# A nanobody against the PUA domain of glutamate 5-kinase 2

The surface this nanobody covers is a patch of largely hydrophobic strands, bordered by a helix and by loops bearing charged residues. It belongs to the PUA domain of Bacillus subtilis glutamate 5-kinase 2. All structures and binding effects here come from prediction, not measurement.

Target: EGEMILSDDCSRKITNGQSSLYLDGVQKIKGKFKSGSVVRLMDSKGTEIGLGIVNYSSVQLQEPEKKKELTNRALID

Starting nanobody: QVQLVESVGGLVQPGDSLRLSCAASGPTSSIYATAWFRQVPGKEREFVSHIKWDGSTHYADSVEGRFTISRDSAKRTVYLQMNTLAPEDTAAYYCAALRPIPGGGPGILRELSWGQGTLVTVSS

A model of the two together, with the target as the first chain:
């Protein structure tokens, strides 16, 4: 239902256990989802690298004012 | 290895209810959440509901208020109660056990195991 397309650097770091998912690593959000949904995490080539239970809705993640508020907050549970 | 066995589905009428079950066997201590997904042929699999290890639950908008996920820990079984079924709910339903990816970033999950799939048909 929902997907987050991640930058290549973010995808690599997450896959290797080097970072959590933060908003600056999200290139695109596809679909609509509520907080708590299981969302697919995709690299830039469209390959699924994993799943996440999101802490925020798709609407919240796309609000300009939220980008500053969420800079240091992990997007998944 | 964790194995998931789903109940049989069925053919029902609009407005009917049906309960699916997903019984787990094997080493289940690594399961972070059990989730239901569904898939209509030719479409991508969509999230339906999940229940986390702490008992918290979440639902997709399309089923919230009609479906209820629950767990009987003694039987190691997760249930999906589906009420007020409509033709749009016709799909193959799959349960999945989700675990943290070893070596992956915090909160990154992957399917540990899938159920065999259960067809639910709601007549139109």
């Amino acid at each position: 239902e929902g997907e987050m397309i991640l930058s290549d650097d973010c995808s690599r770091k997450i896959t290797n256990g080097q970072s959590s998912l933060y908003l600056d690593g999200v290139q695109k959000i596809k679909g609509k989802f509520k907080s708590g949904s299981v969302v697919r995490l995709m690299d830039s080539k469209g390959t699924e690298i994993g799943l996440g239970i999101v802490n925020y809705s798709s609407v919240q993640l796309q609000e300009p004012e939220k980008k500053k508020e969420l800079t240091n907050r992990a997007l998944i549970d | 290895q964790v194995q998931l066995v789903e109940s049989v589905g069925g053919l029902v009428q609009p407005g009917d209810s049906l309960r699916l079950s997903c019984a787990a066997s094997g080493p289940t201590s690594s399961i972070y959440a059990t989730a239901w997904f569904r898939q209509v042929p030719g479409k991508e699999r969509e999230f339906v509901s999940h229940i986390k290890w702490d008992g918290s639950t979440h639902y997709a908008d399309s089923v919230e208020g009609r479906f209820t996920i629950s767990r009987d820990s003694a039987k190691r079984t997760v249930y999906l109660q589906m009420n007020t079924l409509a033709p749009e709910d016709t799909a193959a339903y799959y349960c999945a056990a989700l675990r943290p990816i070893p070596g992956g970033g915090p909160g990154i999950l992957r399917e540990l195991s899938w159920g065999q799939g259960t067809l639910v048909t709601v007549s139109s």

Numbering is sequential along each chain, not by an antibody scheme. Mutations are always in the binder, and each design is built on and compared with the best so far, the working design.

Design 1. Problem: In CDR3, G103 makes a backbone hydrogen bond with target G17, and G107 grazes target L51, G52, I76 and D77. Is G103E+G107M predicted to improve binding? Solution: No, it makes binding far worse. No reliable pose emerges, perhaps because the loop needs glycine's small size or flexibility.

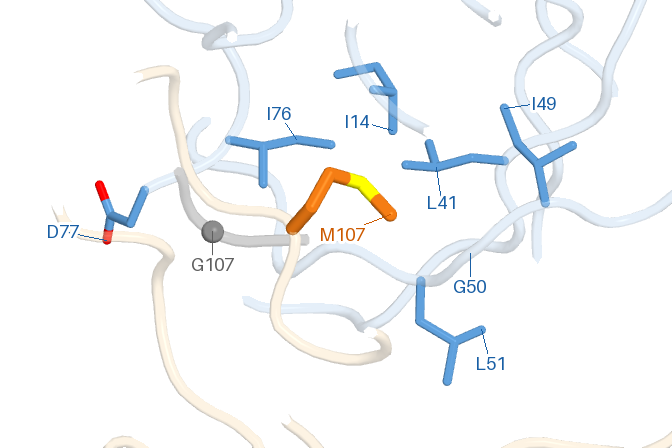
G107M near target L51, I76 and D77, with the old side chain gray, the new one orange and target residues blue. The close-ups each come from a single predicted structure, whose polar contacts are dashed; the discussion ignores those that don't recur across predictions.

Design 2. Problem: Y32 in CDR1 hydrogen-bonds to target D77, and L109 in CDR3 pairs its backbone with target L51. Both side chains rest on target I53, and L109 also on L51. Which way, if any, would Y32H+L109W move predicted binding? Solution: Sharply downward. The pose becomes uncertain; histidine may fall short of D77, or tryptophan may crowd the strand.

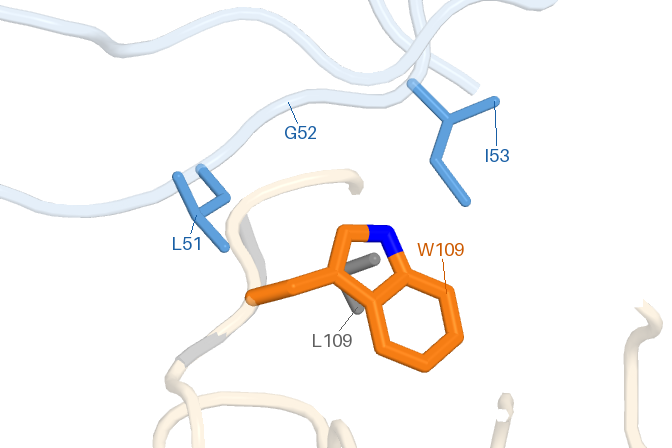
L109W beside target L51, G52 and I53.

Design 3. Problem: CDR3's I101 brushes target I49 and G50, while Y32 and L109 share target I53. How does Y32K+I101L+L109M change predicted binding? Solution: It erodes binding severely. The complex cannot be placed with confidence, and no single mutation can be blamed.

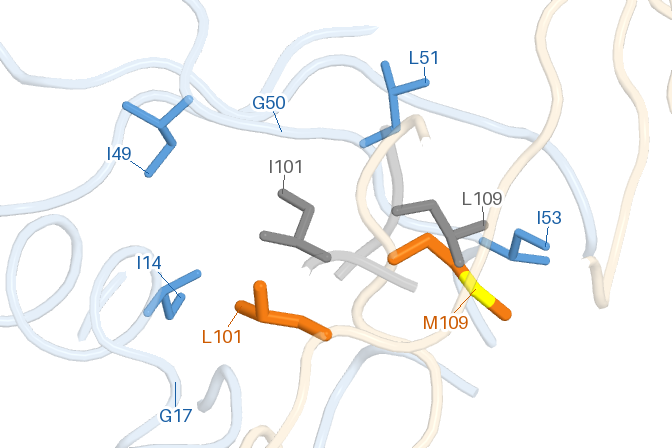
L109M and I101L with target I49, G50, L51 and I53.

Design 4. Problem: G103 bonds to target G17, G104 skims target I14, T15 and G17, and I108 sits against target I14 and I76. True or false: G103I+G104V+I108V strengthens predicted binding. Solution: False; it gets much weaker, with no dependable pose. Branched side chains may hinder a turn that glycines make easily.

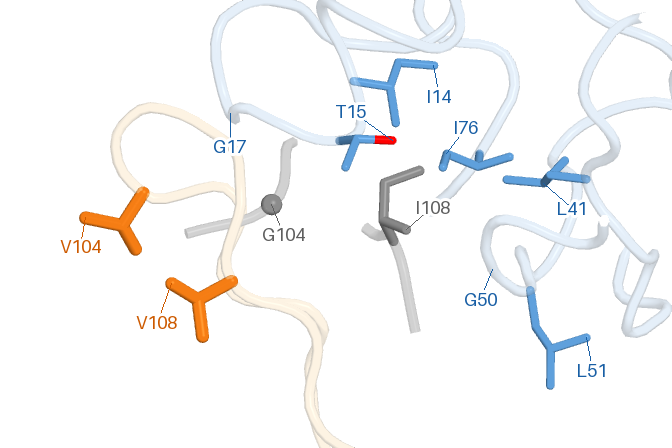
I108V and G104V with target I14, T15, G17 and I76.

Design 5. Problem: Y32 bonds to target D77, which G107 only grazes. Compared with the working design, does Y32N+G107S have better predicted binding? Solution: No, it declines steeply. The pose is unresolved, possibly because asparagine lacks the ring that covers target I53.

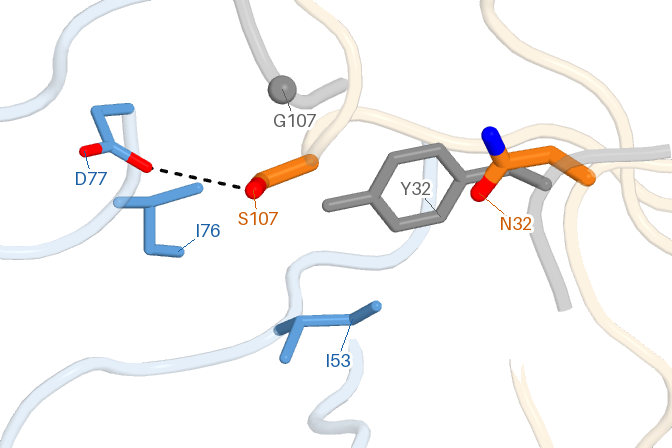
G107S and Y32N near target I53, I76 and D77.

Design 6. Problem: K52 in CDR2 lies on target I53 and forms a salt bridge with target D77. P106 touches target S20, and L112 has no lasting contact. Does K52L+P106R+L112A improve modelled binding? Solution: No, it is far worse, with no trustworthy pose. Removing lysine's charge or proline's rigidity could each contribute.

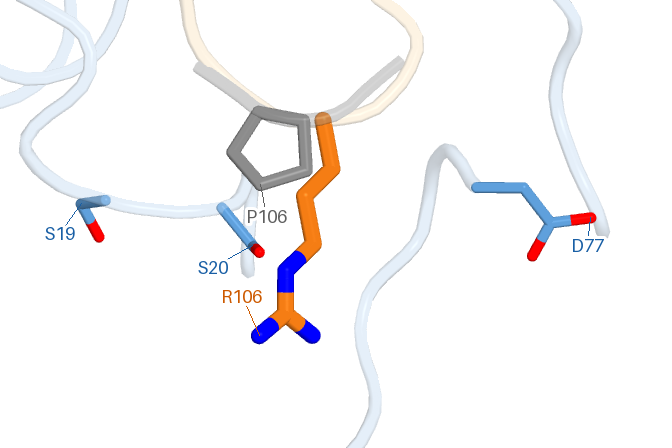
P106R near target S19, S20 and D77.

Design 7. Problem: G103 and P106 meet a target loop at G17 and S20, respectively. In what direction would G103S+P106I move predicted binding? Solution: Far downward. No convincing placement remains, which suggests that the shape of this CDR3 stretch matters.

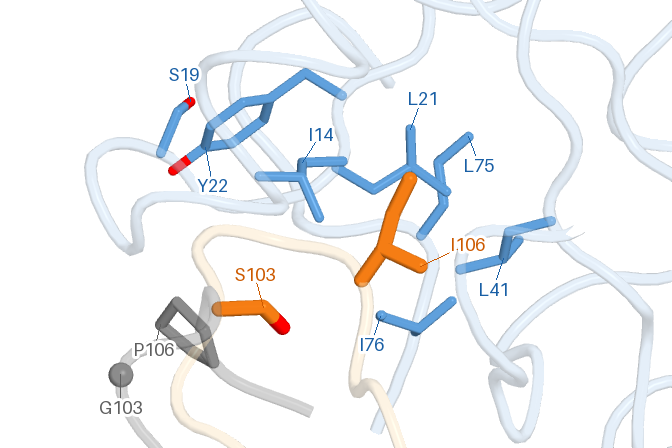
P106I and G103S with target I14, S19 and L21.

Design 8. Problem: Y32 and L109 both lean on target I53, while G107 makes only glancing contacts. What does Y32G+G107S+L109V do to predicted binding? Solution: It erodes it, and the pose shifts. V109 keeps leucine's contacts and S107 gains packing and a backbone bond with target I53, but G32 has no steady partner. K52 loses its salt bridge, and G103 and G105 lose their backbone bonds to target G17 and I14, which probably outweighs the gain.

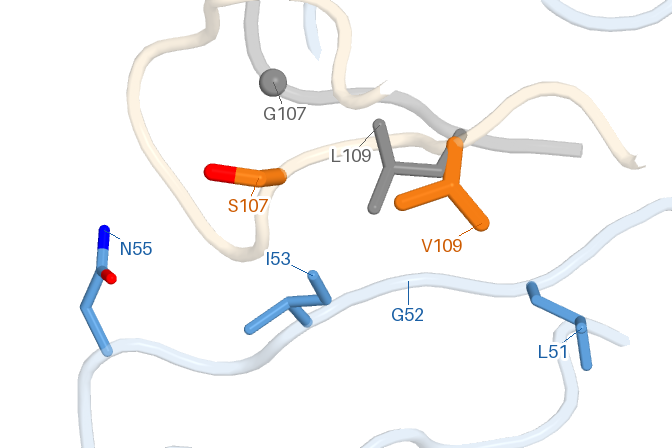
G107S and L109V with target L51, G52 and I53, the old binder laid onto the new pose.

Design 9. Problem: I101 and G107 touch the target lightly, and I108 nestles against target I14 and I76. True or false: I101Y+G107Y+I108Y strengthens computed binding. Solution: False; it gets much weaker. No settled pose appears, perhaps because the rings need more room than the site offers.

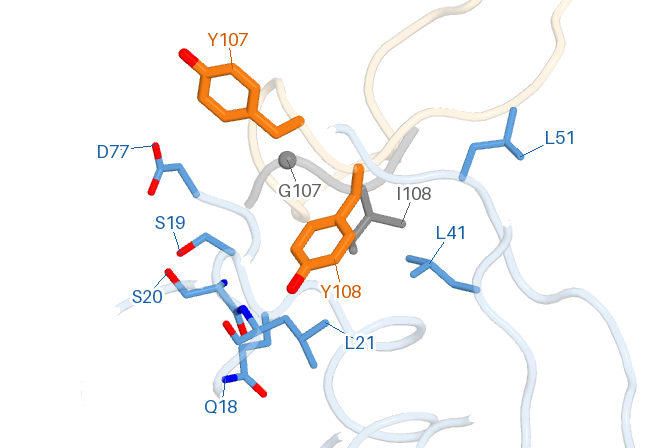
I108Y and G107Y near target S20, L21, L41 and L51.

Design 10. Problem: CDR3's L98 rests on target L51, G107 skims it, and I108 meets target I14 and I76. Does L98E+G107P+I108L outdo the working design in predicted binding? Solution: No, it falls far behind, with the pose in doubt. A charge beside hydrophobic residues or a proline restricting the loop could be responsible.

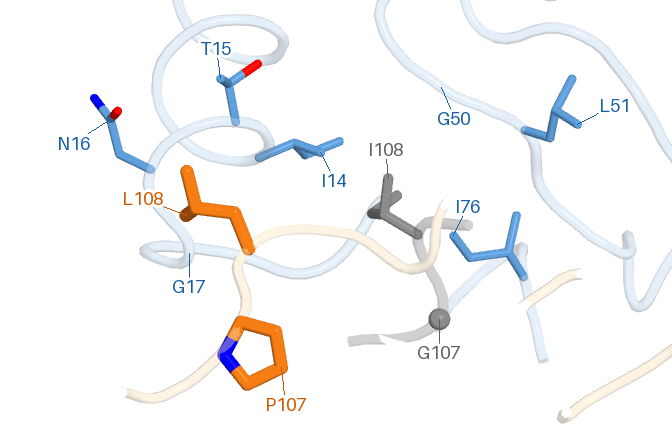
I108L and G107P with target I14, L51 and I76.

Design 11. Problem: I101 just reaches target I49 and G50. Does I101F alone improve predicted binding? Solution: No, it makes it far worse. No reliable pose is found, and such light original contacts do not explain why.

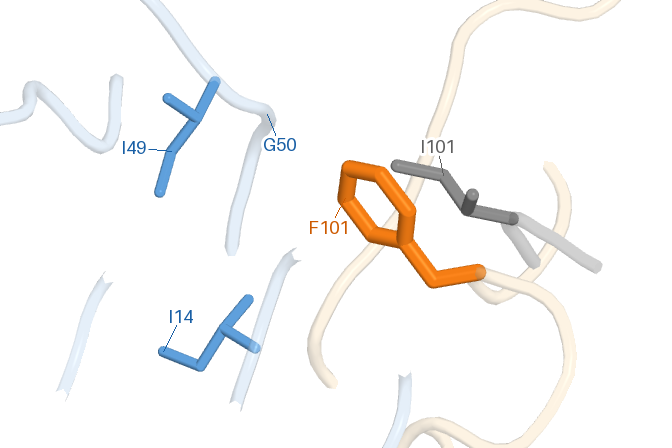
I101F near target I14, I49 and G50.

Design 12. Problem: K52 lays its chain against target I53 and its charge against target D77. Which way does K52L alone move predicted binding? Solution: Steeply downward. Leucine cannot form the salt bridge and hardly reaches I53, so lysine's charge and length both seem to matter.

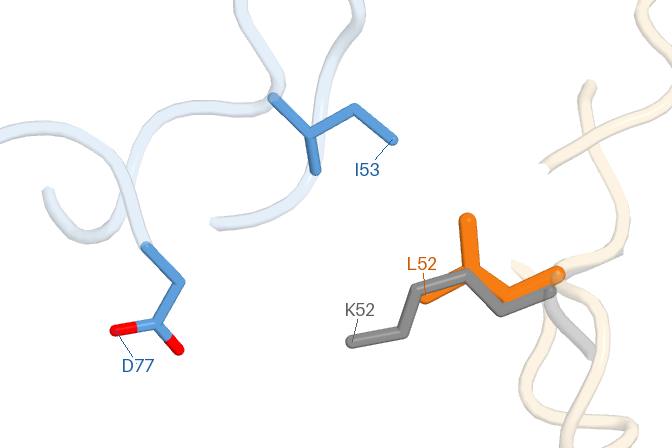
K52L with target I53 and D77.

Design 13. Problem: H58 in CDR2 sits against target G36. How does H58N change predicted binding? Solution: It boosts binding, and this becomes the working design. N58 still rests on G36. A smaller polar side chain may fit this spot better, though the contacts show no clear cause.

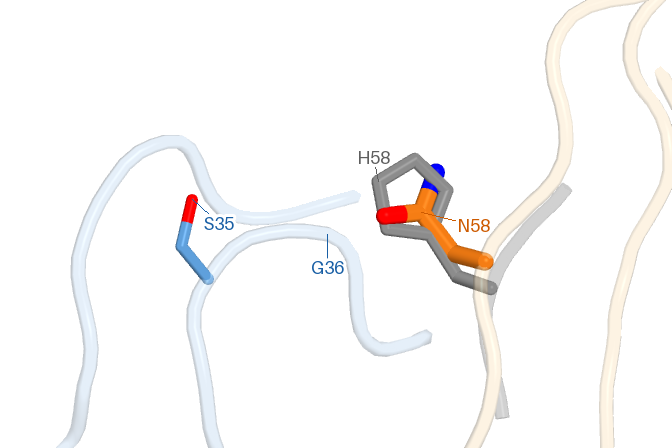
H58N beside target S35 and G36.

Design 14. Problem: K52 pairs with target D77, and G104 brushes target I14, T15 and G17. True or false: K52F+G104S strengthens predicted binding. Solution: False; it gets much weaker, and the pose is uncertain. Phenylalanine, like leucine, cannot supply the salt bridge, though serine may share the blame.

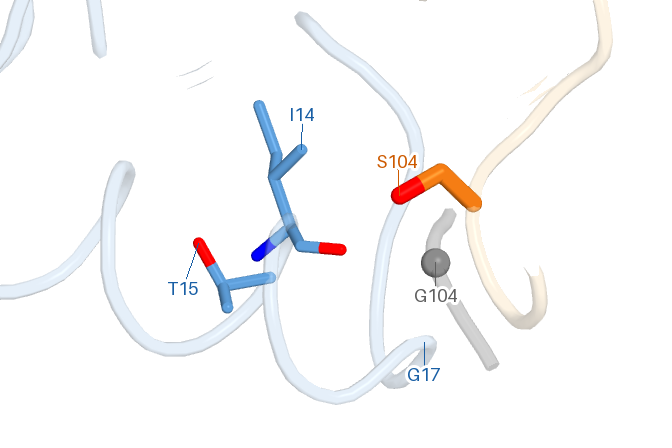
G104S near target I14, T15 and G17.

Design 15. Problem: I101 skims target I49 and G50, G104 skims target I14, T15 and G17, and I108 contacts target I14 and I76. Does I101F+G104A+I108V bind better than the working design in the prediction? Solution: Yes, and all three mutations carry forward. F101 and A104 keep the same light contacts, while V108 now settles against target L41. Since I101F failed alone in design 11, its effect apparently depends on the accompanying changes, and no single mutation can take the credit.

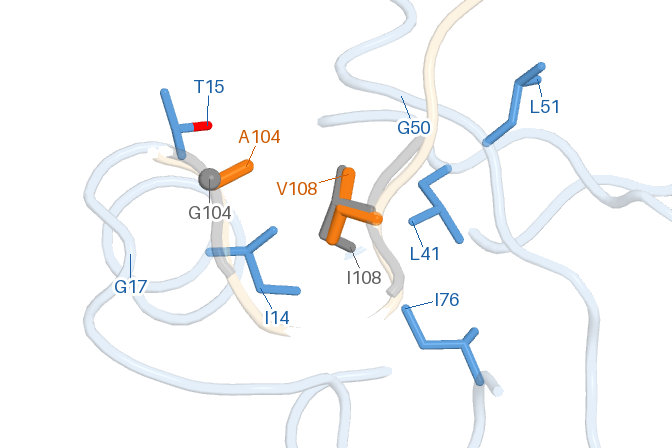
I108V and G104A with target I14, G17, L41 and I76.

Design 16. Problem: The backbone of CDR2's Y59 hydrogen-bonds to target K34, while CDR3's R99 has no regular partner. Does Y59W+R99E improve predicted binding? Solution: Yes, and both join the working design. W59 keeps the bond and adds packing against K34, although binder E64 loses its salt bridge to that lysine. The broad ring may suit lysine's long chain, but E99, still without steady contact, could help indirectly.

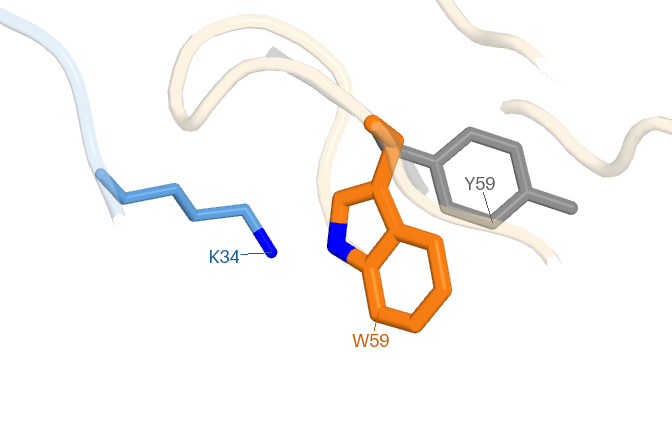
Y59W beside target K34.

Design 17. Problem: L109 bonds to the backbone of target L51 and lies across L51 and I53. In what direction does L109F move predicted binding? Solution: Far downward. F109 retains the bond and the I53 contact but loses packing with L51, suggesting that a flat ring fits poorly. Elsewhere, binder D61 touches target K34, and binder R45 approaches the like-charged target R40.

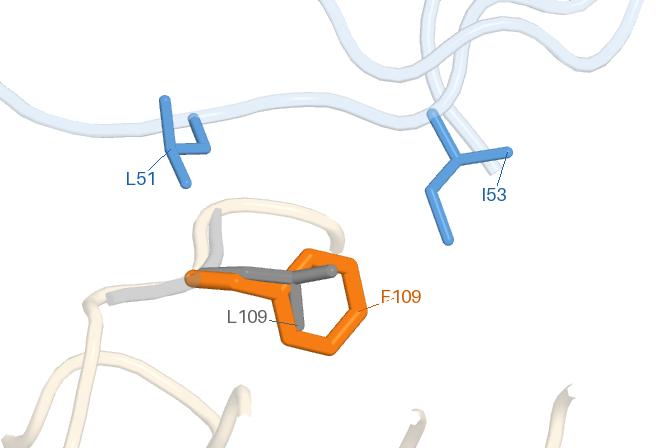
L109F with target L51 and I53.

Design 18. Problem: L109 covers hydrophobic target L51 and I53. What does L109S do to predicted binding? Solution: It erodes it heavily, leaving no credible pose. Serine is probably too small and polar to cover these residues.

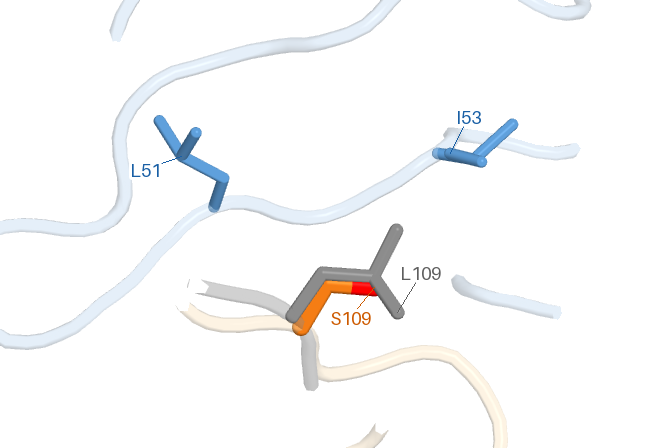
L109S with target L51 and I53.

The best overall is design 16, carrying H58N+Y59W+R99E+I101F+G104A+I108V. Its predicted binding is far better than the start's, and its interface is modelled with confidence.

Final nanobody: QVQLVESVGGLVQPGDSLRLSCAASGPTSSIYATAWFRQVPGKEREFVSHIKWDGSTNWADSVEGRFTISRDSAKRTVYLQMNTLAPEDTAAYYCAALEPFPGAGPGVLRELSWGQGTLVTVSS

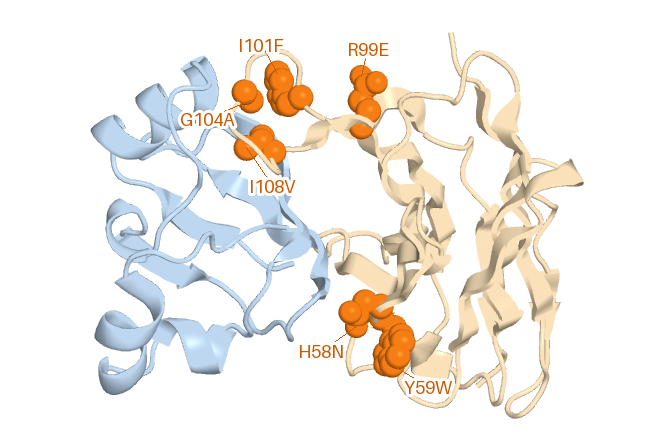
The final complex, with the target pale blue, the binder pale orange and side chains that differ from the start as orange spheres.

So what does this target want? The predictions favor hydrophobic cover for its strands. Binder L109 spans target L51 and I53, where leucine does much better than phenylalanine or serine. Binder F37, F47, H50 and L98 gather around target V38. Binder Y32 and K52 each combine packing against target I53 with a polar link to target D77, favoring a hydrogen-bonding ring at 32 and a long, positive side chain at 52.

In CDR3, the predictions favor keeping G103 and G105, with their backbone bonds to target G17 and I14, along with P106 and G107, although these positions were never changed alone. F101, A104 and V108 are supported as a set. In CDR2, they favor a small polar N58 and an aromatic W59, the latter tested only with E99; in the final model, both N58 and W59 hydrogen-bond to target K34.

The changes to avoid, by these predictions, are removing the charge at 52, swapping leucine 109 for a ring or a small polar group, and crowding the glycine-rich stretch of CDR3 with bulky side chains.